# Tuning a minibinder against a Hyphomicrobiales toxin

The target was a toxin from Hyphomicrobiales, or possibly one domain of it: MDIRWSDEKNDLLKLKFGFGFERIIIALSDGKLLSDRHHVNEERYPHQRQLIIEIEAYAFVVPYVETEDGIFLKTFFPSRKATRDYLKGEAP

The starting binder had 92 residues: GISKKELRELQRMLKELAEEAEEQLEKMPDDDELEDHQNPALIQAANLDDAIAEGKEEKIEKAAADAREAYKNLKAALKKSRPKYRARLAAQ

This is the structural model for those sequences.
Amino acid sequence: MDIRWSDEKNDLLKLKFGFGFERIIIALSDGKLLSDRHHVNEERYPHQRQLIIEIEAYAFVVPYVETEDGIFLKTFFPSRKATRDYLKGEAP
Amino acid sequence: GISKKELRELQRMLKELAEEAEEQLEKMPDDDELEDHQNPALIQAANLDDAIAEGKEEKIEKAAADAREAYKNLKAALKKSRPKYRARLAAQ
């Protein structure tokens, strides 16, 4: 399975977060995949899926699409709700 | 159709609104409705990048429509979130 992304987007994410998609790969290798789900509104966003990934006790949403040979990662951002739901079980 | 310049303007507006939502979520980290609409806005901003890069008219039109819907929904959620914060402060 190939995991790919835009190098330009990756550079922007590194500026914003201090890390890029490479950190997502490390987390996947470390067994930190929490969920692989459809967007909550499947009717409005029927082809969009999300990885939920744990990085340093925080949950990140990683939107992606399937390709012939694997997946293409679009972006990532942290989620307060996913951190509560998957890692802590309580509101912040 | 919609021009590349119009797509970039829509993307800029969407990103700015997502930043406004982030500022509100710093105050109201448990406003899950707001976050539920911020996430699609961030995803659709990424989808606009992909559509612009690919250049196919049908994909551009779909991405623009989805981004406008995400913008409308986030704007409404943000408008609802600000009074919730004010009410919380008044109750303290």

The binder met the target mainly through its second helix. At one end, binder D32, E35 and D36 faced the target's S79, R80, K81 and R84. In the middle, binder N39, L42 and I43 lay against target F77, and further along, binder N47 and D50 reached target K74.

Every structure and change in binding described here was computed, not measured. Each step made one or two swaps in the running best, initially the starting binder.

## Step 1: P29E+D50S

Binder P29, in a loop, hydrogen-bonded through its backbone to target R84, while D50 formed a salt bridge with target K74. The pair was predicted to bind far more loosely than the running best. E29 rested against target R80 instead, and S50 only grazed K74. Losing the charge pair or freeing a proline-stiffened loop could each have been responsible.

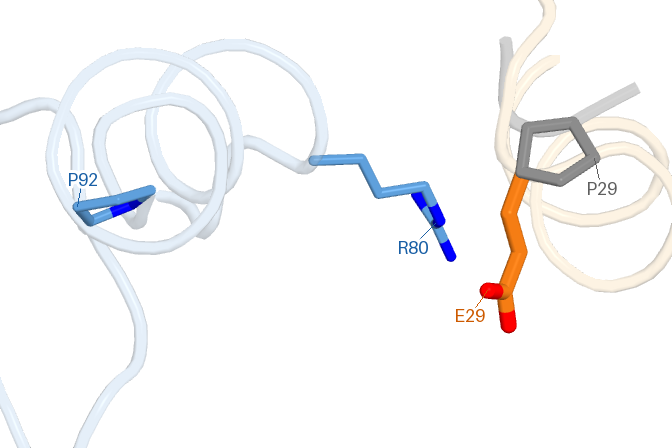
P29E near target R80 and P92, with the old side chain gray, the new one orange and the target's residues blue. Dashes in these pictures mark polar contacts in a single prediction; the text goes by what most predictions agree on, which may be fewer bonds.

## Step 2: N73D

Binder N73, in the third helix, brushed target R44. With N73D applied, predicted binding was about the same. D73 gained a salt bridge with R44, but exposed charge pairs compete with water and often add little.

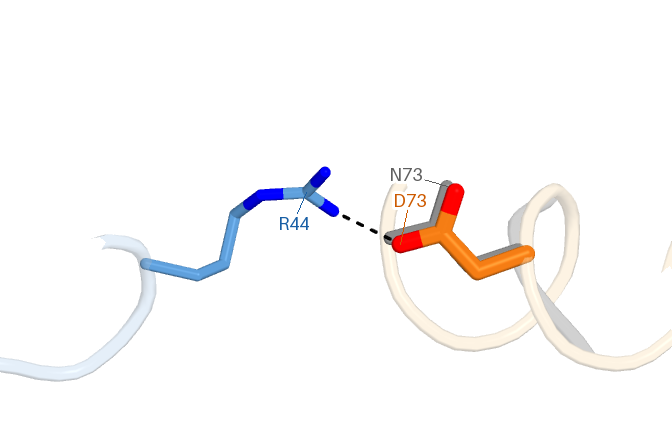
N73D beside target R44.

## Step 3: A46D

Binder A46, in the second helix, sat against target T75. Relative to the running best, A46D made a poorer binder in the prediction. D46 kept that contact and formed salt bridges with target K9 and K74, while binder D49 also paired with K9. Stripping water from a carboxylate in this close spot may have cost more than the bridges returned.

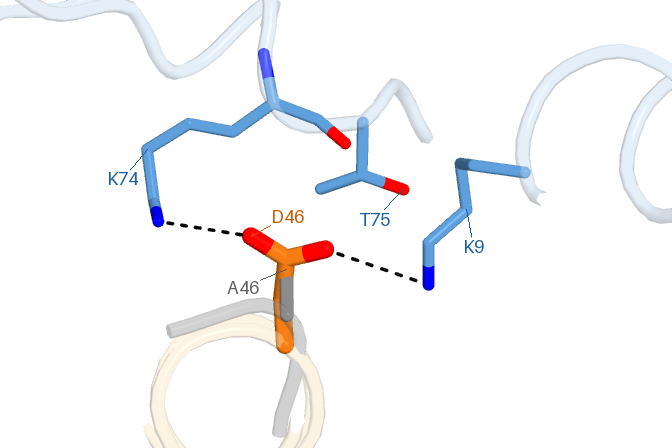
A46D among target K9, K74 and T75.

## Step 4: N39H

Binder N39 leaned on target F77. N39H was worth a look because it improved predicted binding, and it became the running best. H39 touched both F77 and target S79, although binder E35 no longer pressed against target K81. The flat imidazole ring probably covered this partly aromatic, partly polar patch better than an amide.

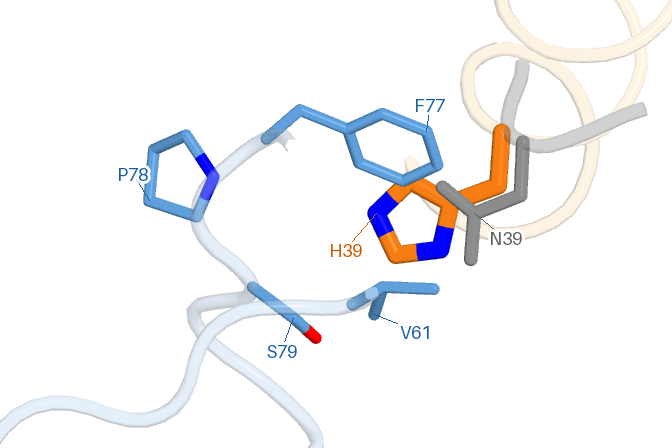
N39H with target V61, F77, P78 and S79.

## Step 5: E35F

Binder E35 hydrogen-bonded to target S79 and to the backbone of target R80 and K81. When E35F was evaluated, it came out far looser in the model than the running best. The binder could not be placed with confidence, so its contacts were unknown. A phenyl ring cannot replace a carboxylate's hydrogen bonds, which likely anchored this end.

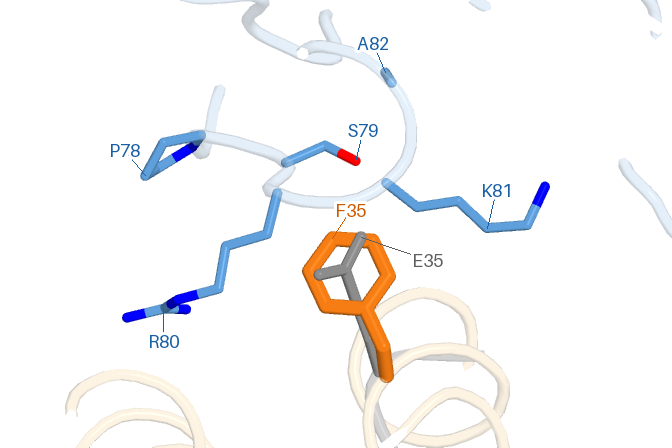
E35F, laid onto the earlier design's pose, beside target P78 through A82.

## Step 6: E35D+K62E

This step shortened binder E35 and reversed the charge of third-helix K62, which touched target R44 and Y45 and hydrogen-bonded to the R44 backbone despite their like charges. Against the target, this form was predicted to perform far worse. D35 kept only the bond to the target K81 backbone, E62 hardly reached R44 or Y45, and binder E19 lost its salt bridge with target K16. Aspartate was plausibly too short, though this step could not separate the swaps.

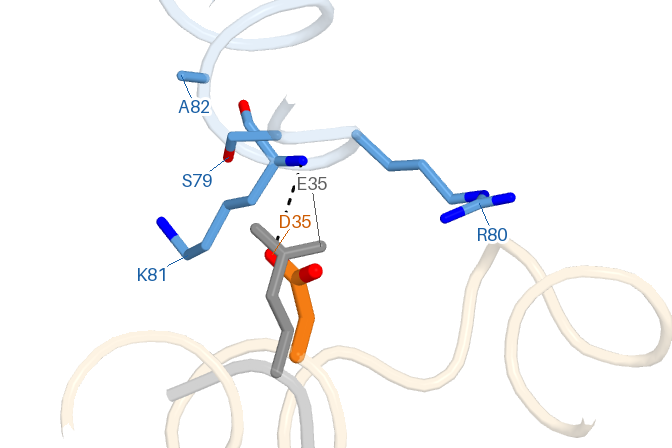
E35D facing target S79, R80, K81 and A82.

## Step 7: E22A+D36N

Binder E22, in the first helix, formed a salt bridge with target R80, while D36 now only skimmed target K81. The computed result was a far looser binder. A22 made no lasting contact, N36 stayed marginal, and binder E35 lost its hydrogen bond to target S79. Removing two negative charges beside a basic patch was the likely cause.

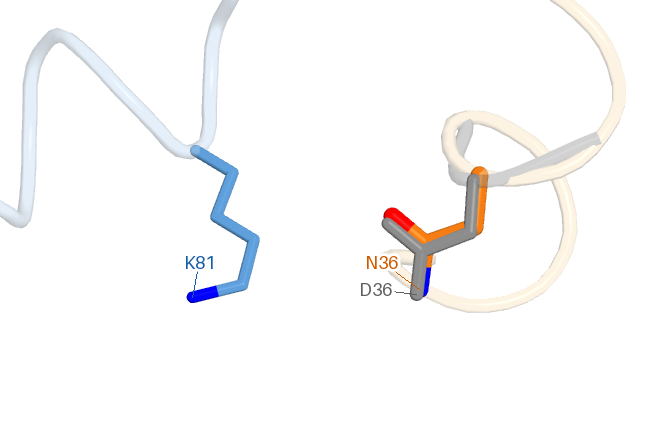
D36N near target K81.

## Step 8: D32E

Binder D32 lay against target K81 and formed a salt bridge with target R84. With D32E applied, predicted binding fell sharply. E32 kept the bridge but rested on R84 instead of K81, and binder E35 fitted less closely against target S79. With charge unchanged, the extra methylene presumably upset the local geometry.

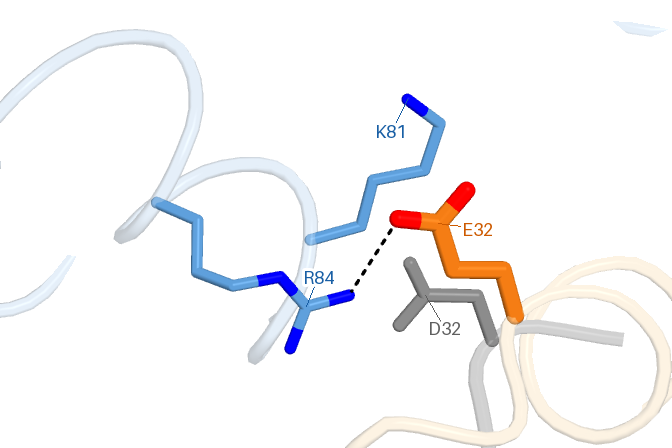
D32E with target K81 and R84.

## Step 9: I43L+D49R

Binder I43 touched target H39, P63 and F77, and D49 was in faint contact with target K9. Relative to the running best, the pair gave a roughly equivalent binder in the model. L43 shifted to target Q48, P63 and K74, while R49 met target L12 and formed a salt bridge with target E8. Binder E19 lost its bridge to target K16, so gains and losses may have cancelled.

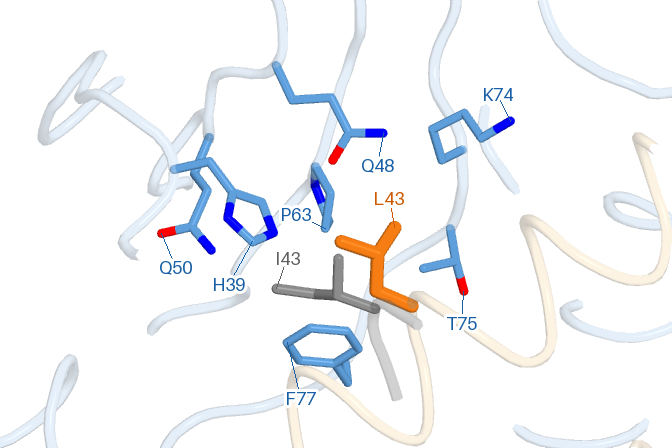
I43L with target H39, Q48, P63, K74 and F77.

## Step 10: I43T

This swap put a smaller, more polar residue in place of binder I43 and its contacts with target H39, P63 and F77. It was of interest because it scarcely moved predicted binding. T43 retained only P63, and the E19 bridge again disappeared. New contacts from binder P40 to target H39 and binder N47 to target K74 perhaps compensated.

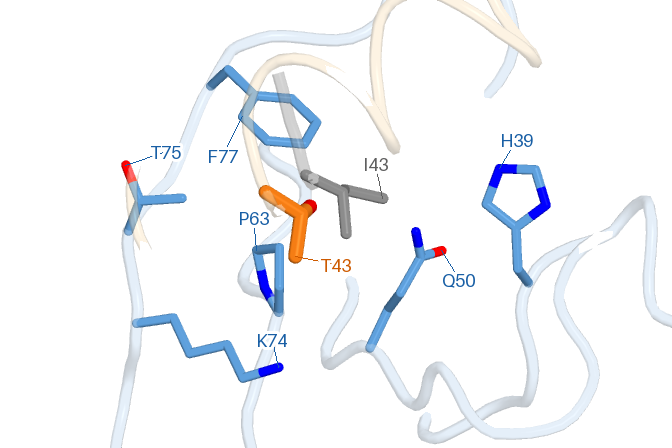
I43T with target H39, P63 and F77.

## Step 11: E26K

Binder E26, in the first helix, lay at the fringe of target R80. On evaluation, E26K was predicted to bind about as tightly as the running best. K26 remained just as peripheral, probably too loosely engaged for its charge to matter.

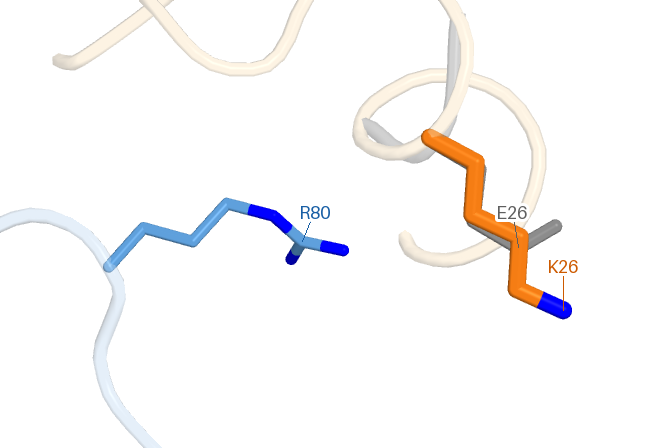
E26K near target R80.

## Step 12: P40D

Binder P40, in the second helix, had no stable target contact in the running best. Against the target, P40D performed better in the prediction and was carried forward. D40 only brushed target H39 and Y45, but the binder's own H39 gained a hydrogen bond to the target P78 backbone. Binder E69 met target R44, while binder D66 lost contacts with R44 and Y45. The benefit may have been indirect, since removing proline can let a helix settle differently.

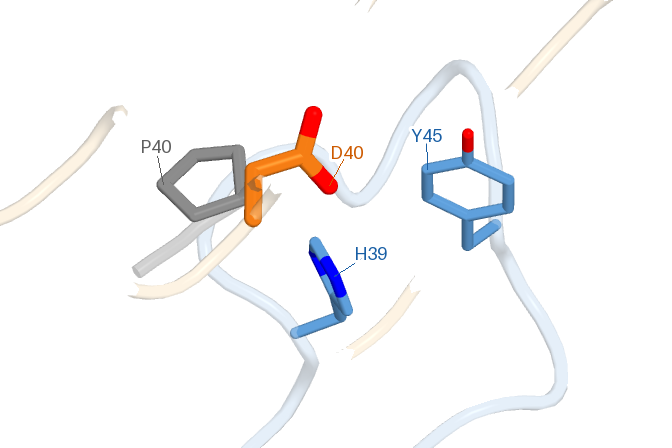
P40D near target H39 and Y45.

## Step 13: A41V+K62E

Neither binder A41 nor K62 now held a lasting contact with the target. The pair was predicted to bind more tightly and became the running best. V41 made no steady contact, and E62 only grazed target R44. Elsewhere, binder N47 and D66 gained hydrogen bonds to target Q48 and Y45 respectively, while E69 left R44. A more acidic surface may have suited R44, but neither swap could be credited alone. The result did cast further suspicion on E35D in step 6.

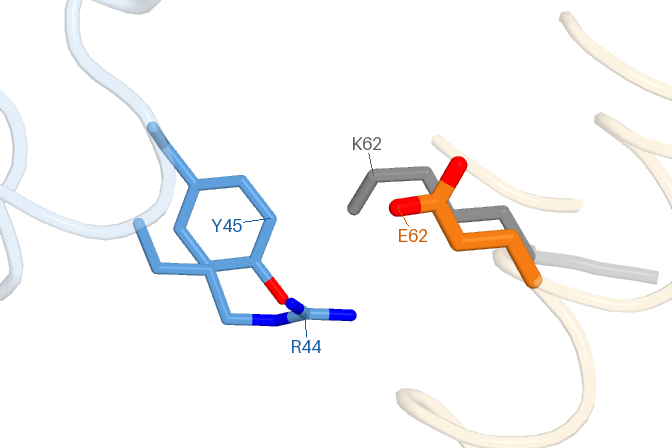
K62E near target R44 and Y45.

## Step 14: L25D+A46L

Binder L25, in the first helix, just reached target R80, and A46 nestled against target K74 and T75. With both swaps applied, predicted binding was greatly reduced. D25 formed a salt bridge with R80, while binder E22 switched from R80 to target K16. L46 kept alanine's partners, but binder D49 lost its bridge to target K9. Crowding at position 46 would fit step 3, though charging position 25 might also have unsettled the binder's fold.

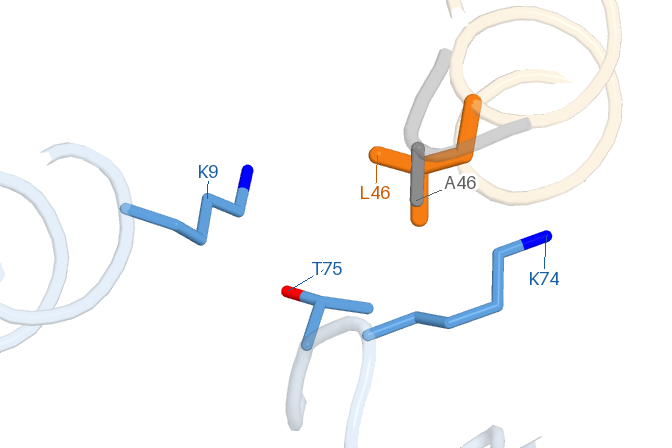
A46L among target K9, K74 and T75.

## Step 15: I43L+Q44N

Binder I43 rested on target P63 and F77, and Q44 hydrogen-bonded to target Y45. Relative to the running best, the pair made an about equal binder in the model. L43 touched target Y45, Q48 and P63, and N44 preserved the hydrogen bond. Surrounding contacts were traded: binder D40 bonded to target H39, for example, while binder D66 lost its bridge to target R44. Both conservative swaps apparently kept what mattered.

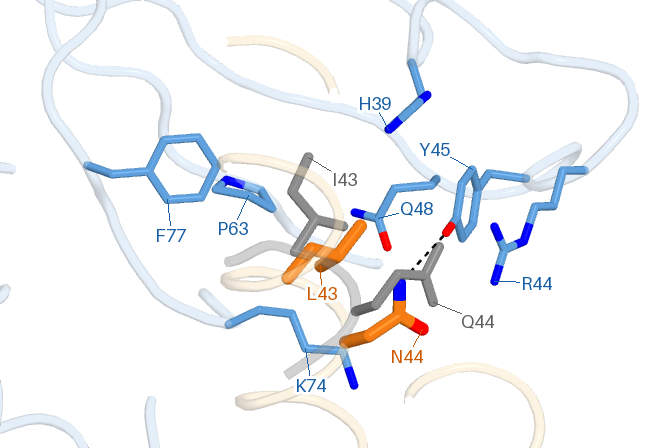
I43L+Q44N with target H39, Y45, Q48, P63 and F77.

## Step 16: E35K

Binder E35 now had a salt bridge with target R80 alongside its hydrogen bonds to S79 and the target backbone. E35K was instructive because it severely impaired predicted binding. No reliable binding arrangement emerged. Lysine could not accept those hydrogen bonds and would presumably have been repelled by target R80 and K81.

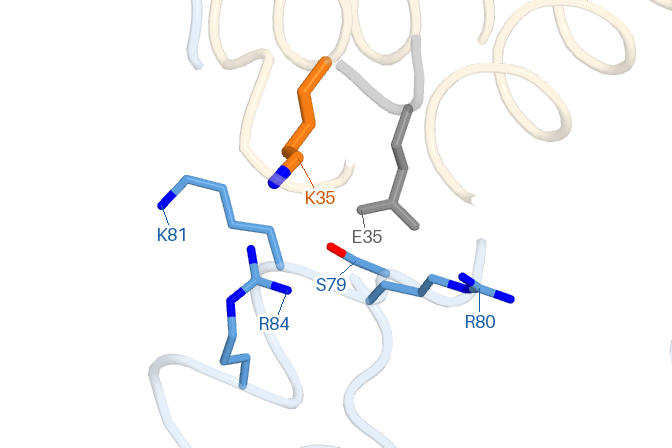
E35K beside target S79, R80, K81 and R84.

## Step 17: H39Y

Binder H39 lay against target F77 and S79 and hydrogen-bonded to the P78 backbone. When H39Y was evaluated, it was predicted to be far looser than the running best. Y39 still touched both residues but bonded to S79 instead of P78. Binder E35 lost its close fit with S79, and binder N47 and D66 lost their bonds to target Q48 and Y45. The larger ring may have nudged the binder out of place.

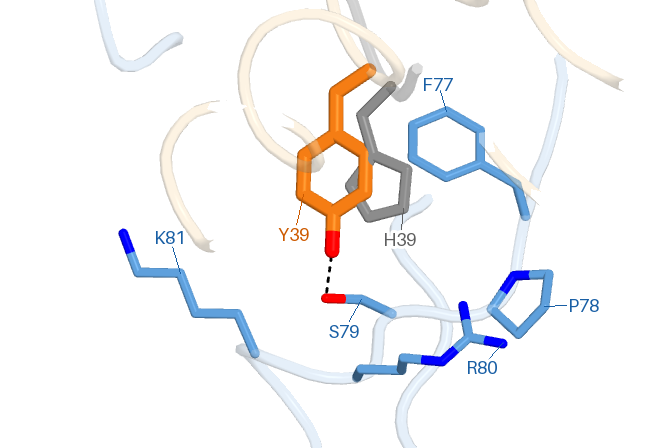
H39Y with target F77 through K81.

## The resulting binder

The best design overall carried N39H+P40D+A41V+K62E: GISKKELRELQRMLKELAEEAEEQLEKMPDDDELEDHQHDVLIQAANLDDAIAEGKEEKIEEAAADAREAYKNLKAALKKSRPKYRARLAAQ

It was predicted to bind far better than the starting design, and its interface was modelled with confidence.

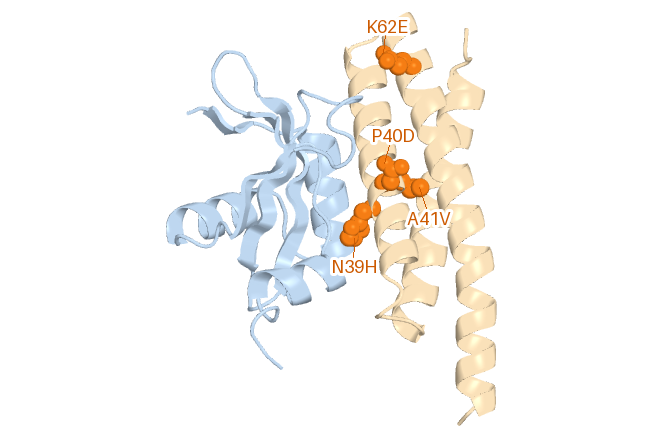
The final complex, with the target pale blue, the binder pale orange and side chains that differ from the start as orange spheres.

## What this target wants

The predictions favored acidic side chains of the right length against the target's basic patch: glutamate at binder 35 for S79, R80 and K81, and aspartate at 32 for K81 and R84. They also supported keeping binder E22 opposite target R80 and D50 opposite target K74, although each was changed only alongside another swap.

In the middle, they favored histidine at binder 39 over asparagine or tyrosine, and a small alanine at 46 against target K74 and T75. Binder L42 stayed on target F77, while position 43 tolerated isoleucine, leucine or threonine beside target P63. Aspartate outdid proline at 40, and V41 and E62 helped as a pair. Binder Q44, N47, D49 and D66 completed the modelled interface with polar contacts to target Y45, Q48, K74, K9 and R44.

The predictions argued against replacing binder E35, lengthening D32, or adding bulk at 39 beyond histidine or at 46 beyond alanine. They also warned against valuing a salt bridge for its own sake: neither N73D nor A46D improved predicted binding, though both made new ones.